Mutating a minibinder against a bacteriocin immunity protein

The target was a bacteriocin immunity protein from Thermoprotei.

Target sequence: MNSLEKKKNEIIRLIDDSKQNGRKIAFYSDPLVVEILDKIYELWEKNNREGIPLDYASPDQIDVLYNLALKYSRVSDSEAWALYLRRTVYGTEKENESKNKKSRLRSFLRFI

Starting minibinder sequence: SLEQLSDEELDEGQEAFAEFLEEQGFTPEQQVEIAEYYIMRVKKKLKMNLSKKQRKNYKKALKFFKDLKKKKEAEA

However plausible they seem, the structures and binding effects described here were all computed, and none was measured.

Variant F20→Y behaved as an improved binder in the prediction, compared with the starting sequence. In the binder's first helix, F20 had rested against target residues L85, T88, V89 and L105. Tyrosine kept those contacts and added hydrogen bonds to the T88 side chain and the backbone of T88 and V89. The likely benefit was a polar anchor that did not cost the aromatic ring. This variant became the parent sequence, the one on which further mutations were made.

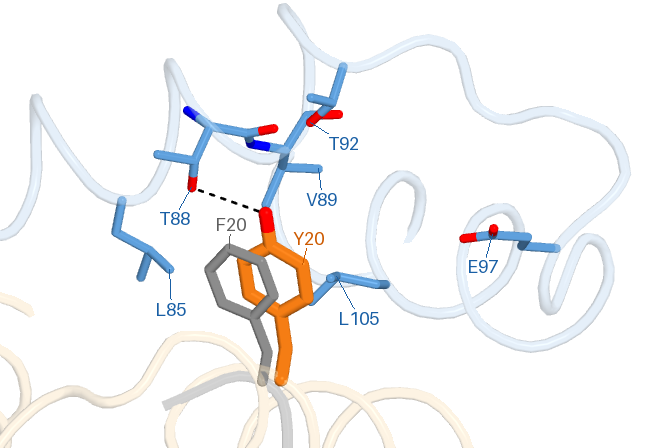
F20→Y is shown near target L85, T88, V89 and L105, with the old side chain in gray, the new one in orange and the target's residues in blue. Each close-up shows one of several predicted models, with close polar atoms joined by dashes; a bond that most other predictions lack is treated as absent in the text.

The predicted binding outcome for A16→Q, with the parent sequence as the point of comparison, was a gain. The small alanine, a turn earlier in the first helix, had touched only target L105. Glutamine also reached target R104 and hydrogen-bonded to the L105 backbone. A long, neutral amide suits exposed main chain, and that apparently outweighed the loss of a salt bridge between binder E19 and target K101. The mutation was carried forward.

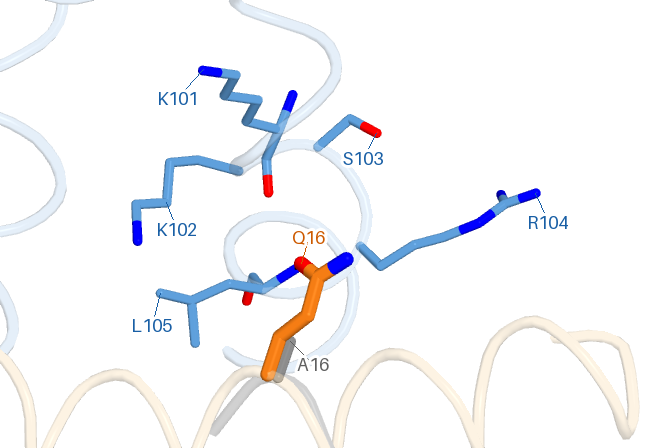
A16→Q is shown beside the target stretch from K101 to L105.

The short version for Q24→M + M40→K + N57→Q: better predicted binding than the parent sequence. In the first helix, Q24 had made no lasting contact, whereas methionine laid its flexible, nonpolar chain against target T88. Position 40, in the second helix, engaged the target neither before nor after, and position 57, in the third, stayed against target F111. The methionine contact offered one explanation, but no mutation was tested alone, so none could claim the credit. All three were kept.

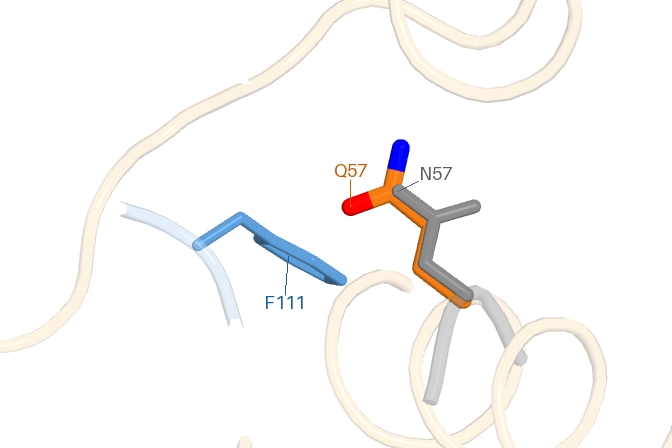
N57→Q is shown next to target F111.

When Q14→S + F17→Y + L21→E was introduced into the parent sequence, modelled binding to the target declined. These first-helix positions all kept their target partners: F108 for position 14, L85 for position 21, and L85, L105, F108 and L109 for position 17. Those partners are hydrophobic, so a new hydroxyl and a new carboxylate may have given up water without finding anything polar in return. The same neighbors do not guarantee the same chemical fit. The set was discarded.

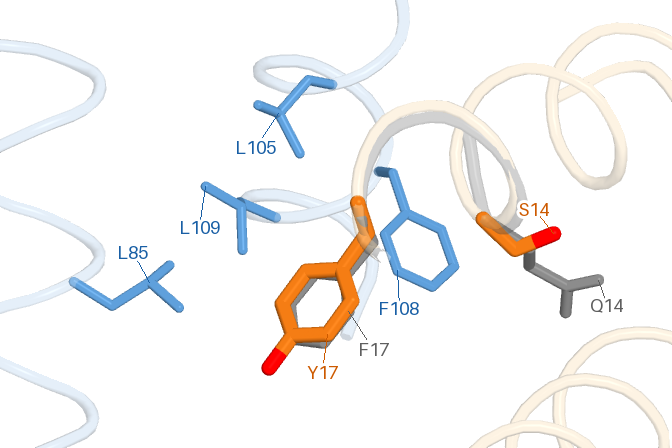
F17→Y and Q14→S are shown with target L85, L105, F108 and L109.

Against the parent sequence, G13→L + F64→S lost heavily on predicted binding. G13, in the first helix, had just grazed target R104, L105 and F108, while F64, in the third, had leaned on target F108. The variant could not be placed reliably on the target, leaving no new contacts to inspect. Leucine may have crowded a spot where glycine allowed a close approach, or serine may have removed needed aromatic packing. Neither was retained.

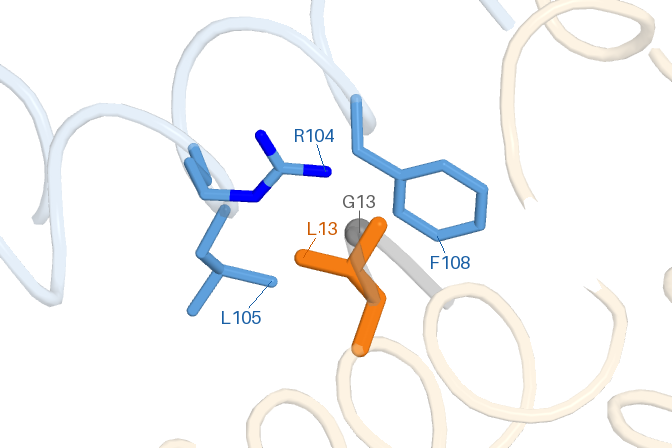
G13→L is shown facing target R104, L105 and F108.

Variant V42→T behaved, by prediction, as a binder about equivalent to the parent sequence. Valine in the second helix had touched target I112. Threonine, similar in shape but more polar, let that contact go, while binder R41 settled against I112 and perhaps compensated. The parent sequence kept its valine.

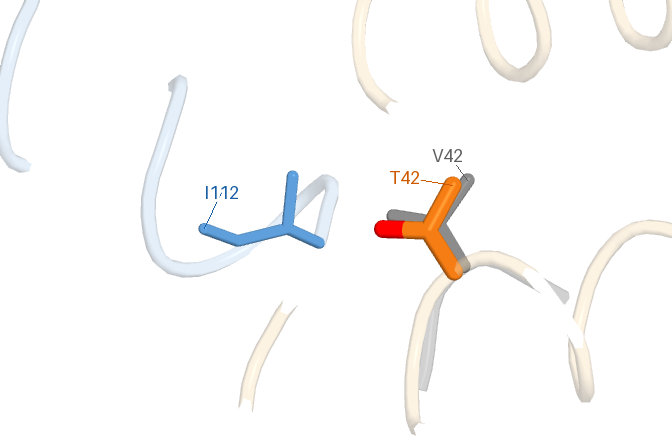
V42→T is shown near target I112.

For F26→Y, the computed outcome relative to the parent sequence was a large loss of binding. F26, in the loop after the first helix, had nestled among target W81, Y84 and L85. With tyrosine, no trustworthy arrangement of the complex emerged. The substitution that had helped at binder position 20 may here have put a hydroxyl where it had neither room nor a partner. F26 stayed.

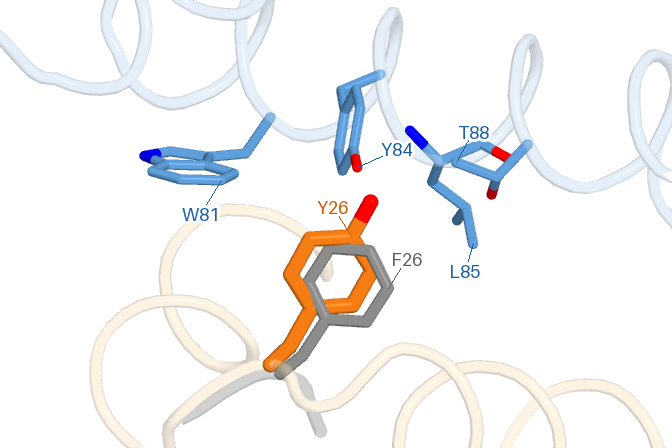
F26→Y is shown with target W81, Y84, L85 and T88, with the variant overlaid on the parent's pose.

In short, Y37→E was expected to bind far worse than the parent sequence. The second-helix tyrosine had lain across target S78, E79 and A82. Glutamate kept those neighbors but brought its negative charge close to that of E79, and binder E33 lost backbone hydrogen bonding with target S78. Both the repulsion and the removal of a broad ring probably contributed. The mutation was dropped.

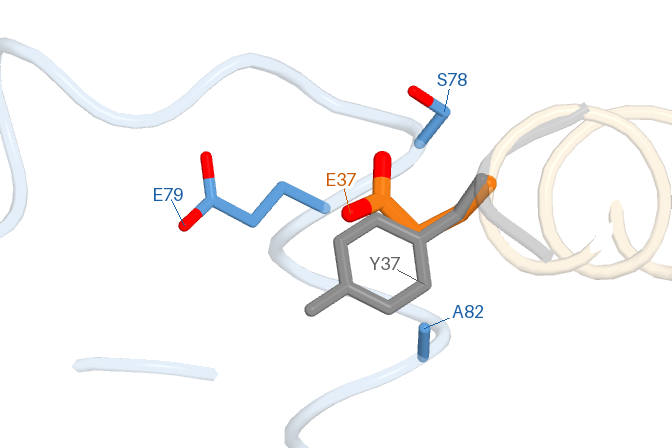
Y37→E is shown against target S78, E79 and A82.

When R41→W was introduced into the parent sequence, predicted binding declined sharply. Arginine had reached from the second helix to hydrogen-bond with the backbone of I112, the target's last residue. The tryptophan variant yielded no dependable binding geometry. A flexible, positive side chain suits the end of a protein chain, and a rigid, bulky ring presumably could not stand in for it. R41 remained.

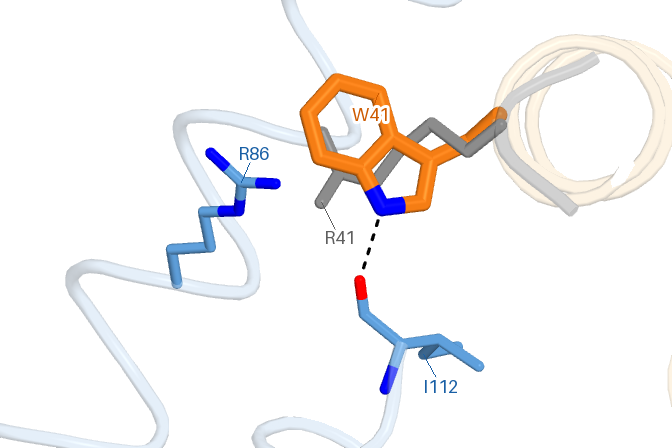
R41→W is shown with target R86 and I112.

Against the parent sequence, E33→V + K66→Q won on predicted binding. E33, in the second helix, had touched target W81 and hydrogen-bonded with target S78, but had also sat near the like charge of target D77. In the variant the binder shifted on the target, and V33 lay against target D63. Binder F17 and Y20 left target L85, and Y20 now met target D30 and P31, hydrogen-bonding to D30. Position 66, in the third helix, had no persistent contact in either form. Removing the acid at position 33 may have favored the new placement, although the mutations were not separated. Both entered the parent sequence, so later comparisons started from the shifted pose.

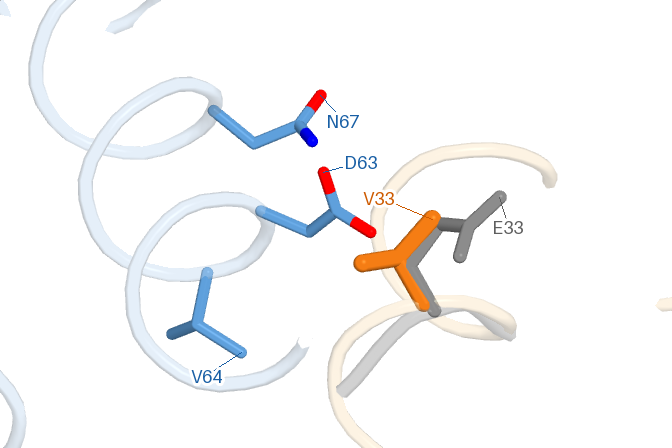
E33→V is shown with target D63, V64 and N67, with the old binder overlaid on the new pose.

Variant I34→V behaved as a badly compromised binder in the prediction. In the parent sequence, this second-helix isoleucine pressed against target L32, which valine, one carbon shorter, hardly reached. Other contacts gave way too, including the salt bridge from binder R41 to target E35 and the hydrogen bond from binder K45 to the backbone of target I112. A snug hydrophobic fit here seemed to steady the wider interface, and isoleucine was kept.

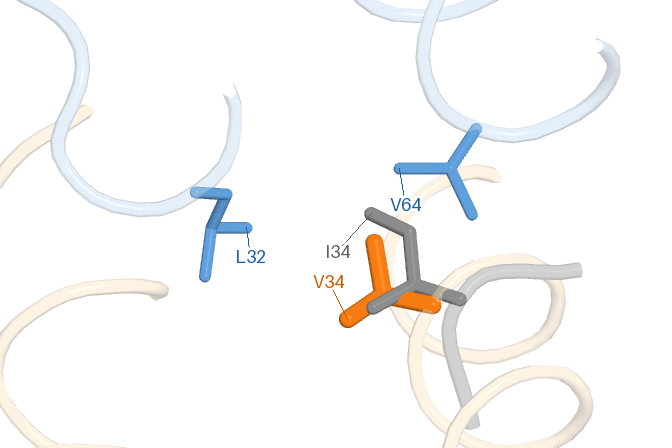
I34→V is shown near target L32 and V64.

The modelled binding outcome for E12→Q, compared with the parent sequence, was a wash. Glutamate in the first helix had formed a salt bridge with target R104. Glutamine stayed against the same arginine and formed a hydrogen bond instead, suggesting that a neutral polar partner served about as well as a charged one. The mutation was not adopted.

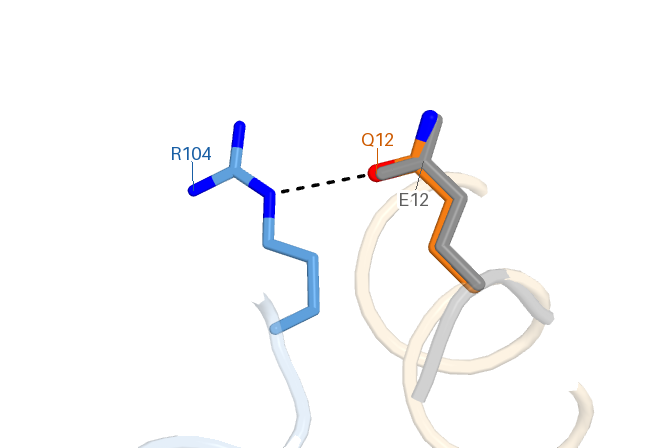
E12→Q is shown beside target R104.

The short version for Y38→K + K45→M: far worse predicted binding than the parent sequence. Both positions lay in the second helix. Y38 had fitted among target L32, L109 and I112, and lysine exchanged that hydrophobic packing for a salt bridge with target E35. K45 had hydrogen-bonded to the backbone of target F111 and I112, whereas methionine held on to nothing. The new ion pair evidently did not make up for the combined losses, and the variant was set aside.

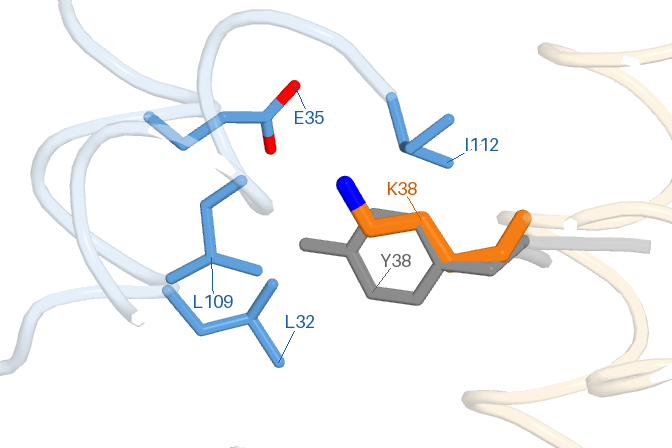
Y38→K is shown among target L32, E35, L109 and I112.

When I34→E was introduced into the parent sequence, computed binding fell steeply. The mutation put a charge where the second-helix isoleucine had met the nonpolar target L32, and the binder no longer settled into a credible position. Together with the valine result, this suggested that position 34 needed both hydrophobic character and sufficient reach. I34 again stayed.

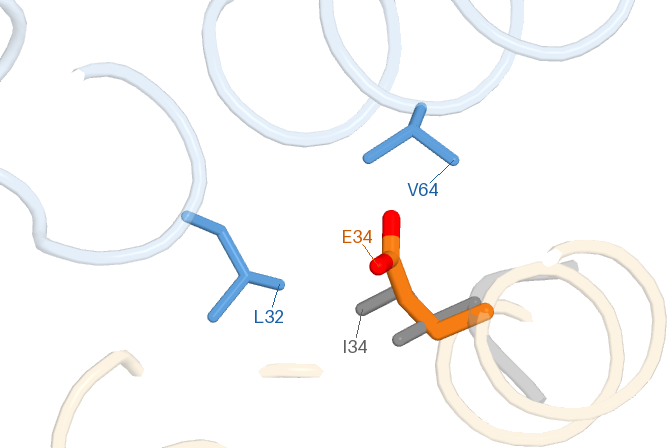
I34→E is shown with target L32 and V64, with the variant superimposed on the parent's pose.

Against the parent sequence, Y20→T + Y38→F lost by a wide margin on predicted binding. In the first helix, Y20 had hydrogen-bonded to target D30 and covered target P31, L32 and L105, of which threonine retained only L105. The binder moved back toward its earlier site: F38, in the second helix, met target A82 and R86 in place of L32 and L109, while keeping I112, and binder F17 returned to target L85. One or both tyrosines may have helped hold the newer pose. Both were preserved.

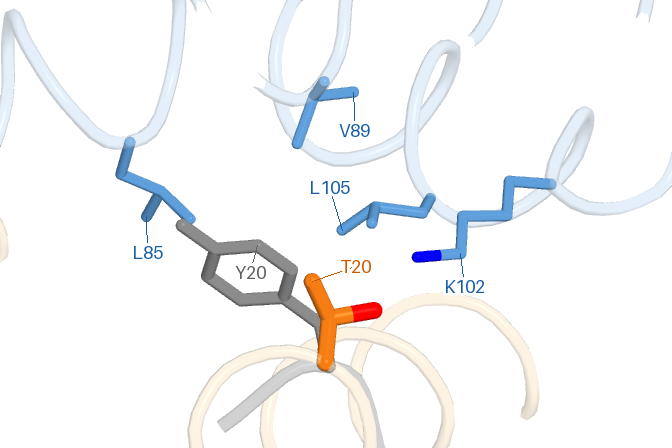
Y20→T is shown with target L85, V89, K102 and L105, with the old binder overlaid on the new pose.

Variant M24→Y + Y37→Q + Y58→I behaved as a much weaker binder than the parent sequence, by prediction. It altered each helix. Position 24 kept a backbone hydrogen bond with target K71 but traded packing against target K71 and Y72 for P31 and R87. Y37 had spanned target I36, D60, Q61 and V64 and hydrogen-bonded to Q61; glutamine covered just target D63 and V64, bonding to the D63 backbone. Isoleucine at position 58 still touched target F111 but lost the hydrogen bond to its backbone. Losing the tyrosines' mix of broad surface and hydrogen bonding was a plausible cause, though the blame could not be apportioned. None was carried forward.

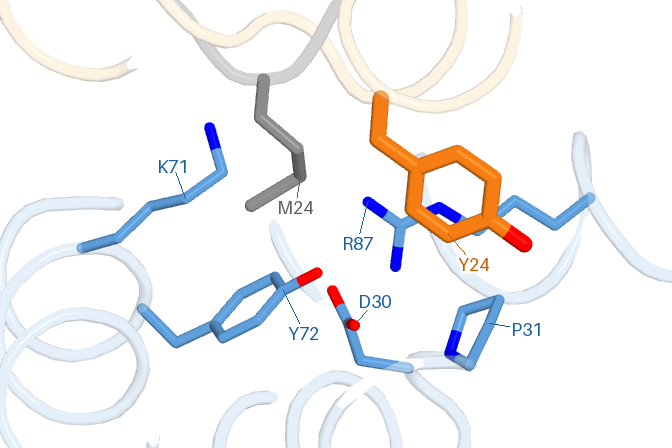
M24→Y is shown with target D30, P31, K71, Y72 and R87.

The predicted binding outcome for Q16→R + Y38→L + K40→G, set against the parent sequence, was a large loss. In the first helix, Q16 had hydrogen-bonded to the backbone of target K102, R104 and L105. In the second, Y38 had contacted target L32, L109 and I112, and K40, idle when first introduced, had a salt bridge with target D60 in the shifted pose. The variant's placement was too uncertain to interpret. Any of those interactions could have suffered, and glycine also tends to loosen a helix. The parent sequence was unchanged.

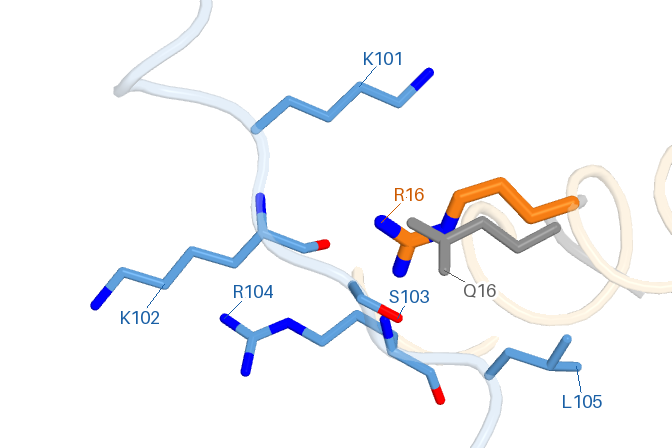
Q16→R is shown along target K101 to L105, with the variant overlaid on the parent's pose.

In brief, Y20→M + K45→L was expected to bind far worse than the parent sequence. Y20 had anchored the first helix at target D30, and K45 had tied the second to the backbone of target F111 and I112. No convincing complex was obtained for the variant. Neither nonpolar replacement could be expected to reproduce those hydrogen bonds, which may explain the result. Both were rejected.

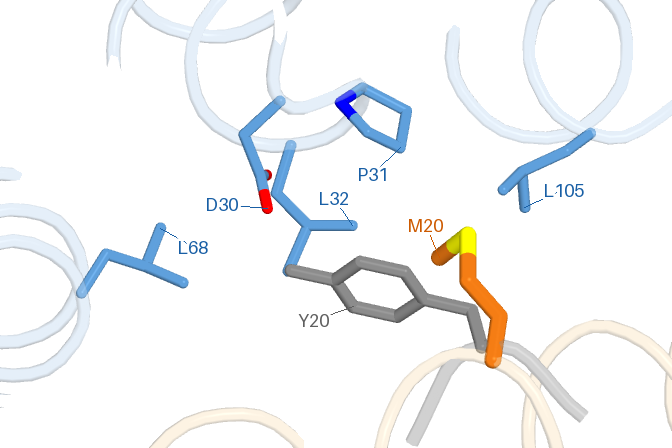
Y20→M is shown with target D30, P31, L32, L68 and L105, with the variant superimposed on the parent's pose.

The best design overall carried A16→Q + F20→Y + Q24→M + E33→V + M40→K + N57→Q + K66→Q. It was predicted to bind far better than the starting sequence, and its interface was modelled with confidence.

Final sequence: SLEQLSDEELDEGQEQFAEYLEEMGFTPEQQVVIAEYYIKRVKKKLKMNLSKKQRKQYKKALKFFQDLKKKKEAEA

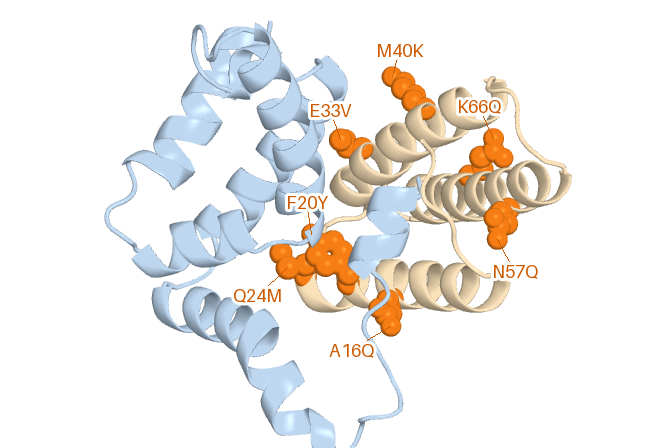
The whole final complex is shown with the target in pale blue, the binder in pale orange and the side chains that differ from the start as orange spheres.

The predictions favored a binder that covered the target's hydrophobic residues with large nonpolar or aromatic side chains. Binder L10, F17 and F65 gathered around target F108, binder I34 and Y38 met target L32, and binder M24 and F26 lay against target K71 and its neighbors. Tyrosine, able both to pack and to hydrogen-bond, was favored at binder positions 20, 37 and 58. Long polar side chains at binder Q16, R41 and K45 gripped the backbone of the target's final stretch, while binder K40 and R41 paired with target D60 and E35. Binder position 12 accepted either an acid or an amide opposite target R104, and valine at position 33, introduced alongside Q66, accompanied the preferred pose.

The predictions disfavored shortening or charging binder I34 and, in the earlier pose, adding a hydroxyl at position 26, an acid at position 37 or a bulky ring at position 41. On the less specific evidence of combined mutations, they also disfavored enlarging binder G13, putting polar groups against the target's hydrophobic surface, and stripping the hydrogen-bonding side chains from binder positions 20 and 45.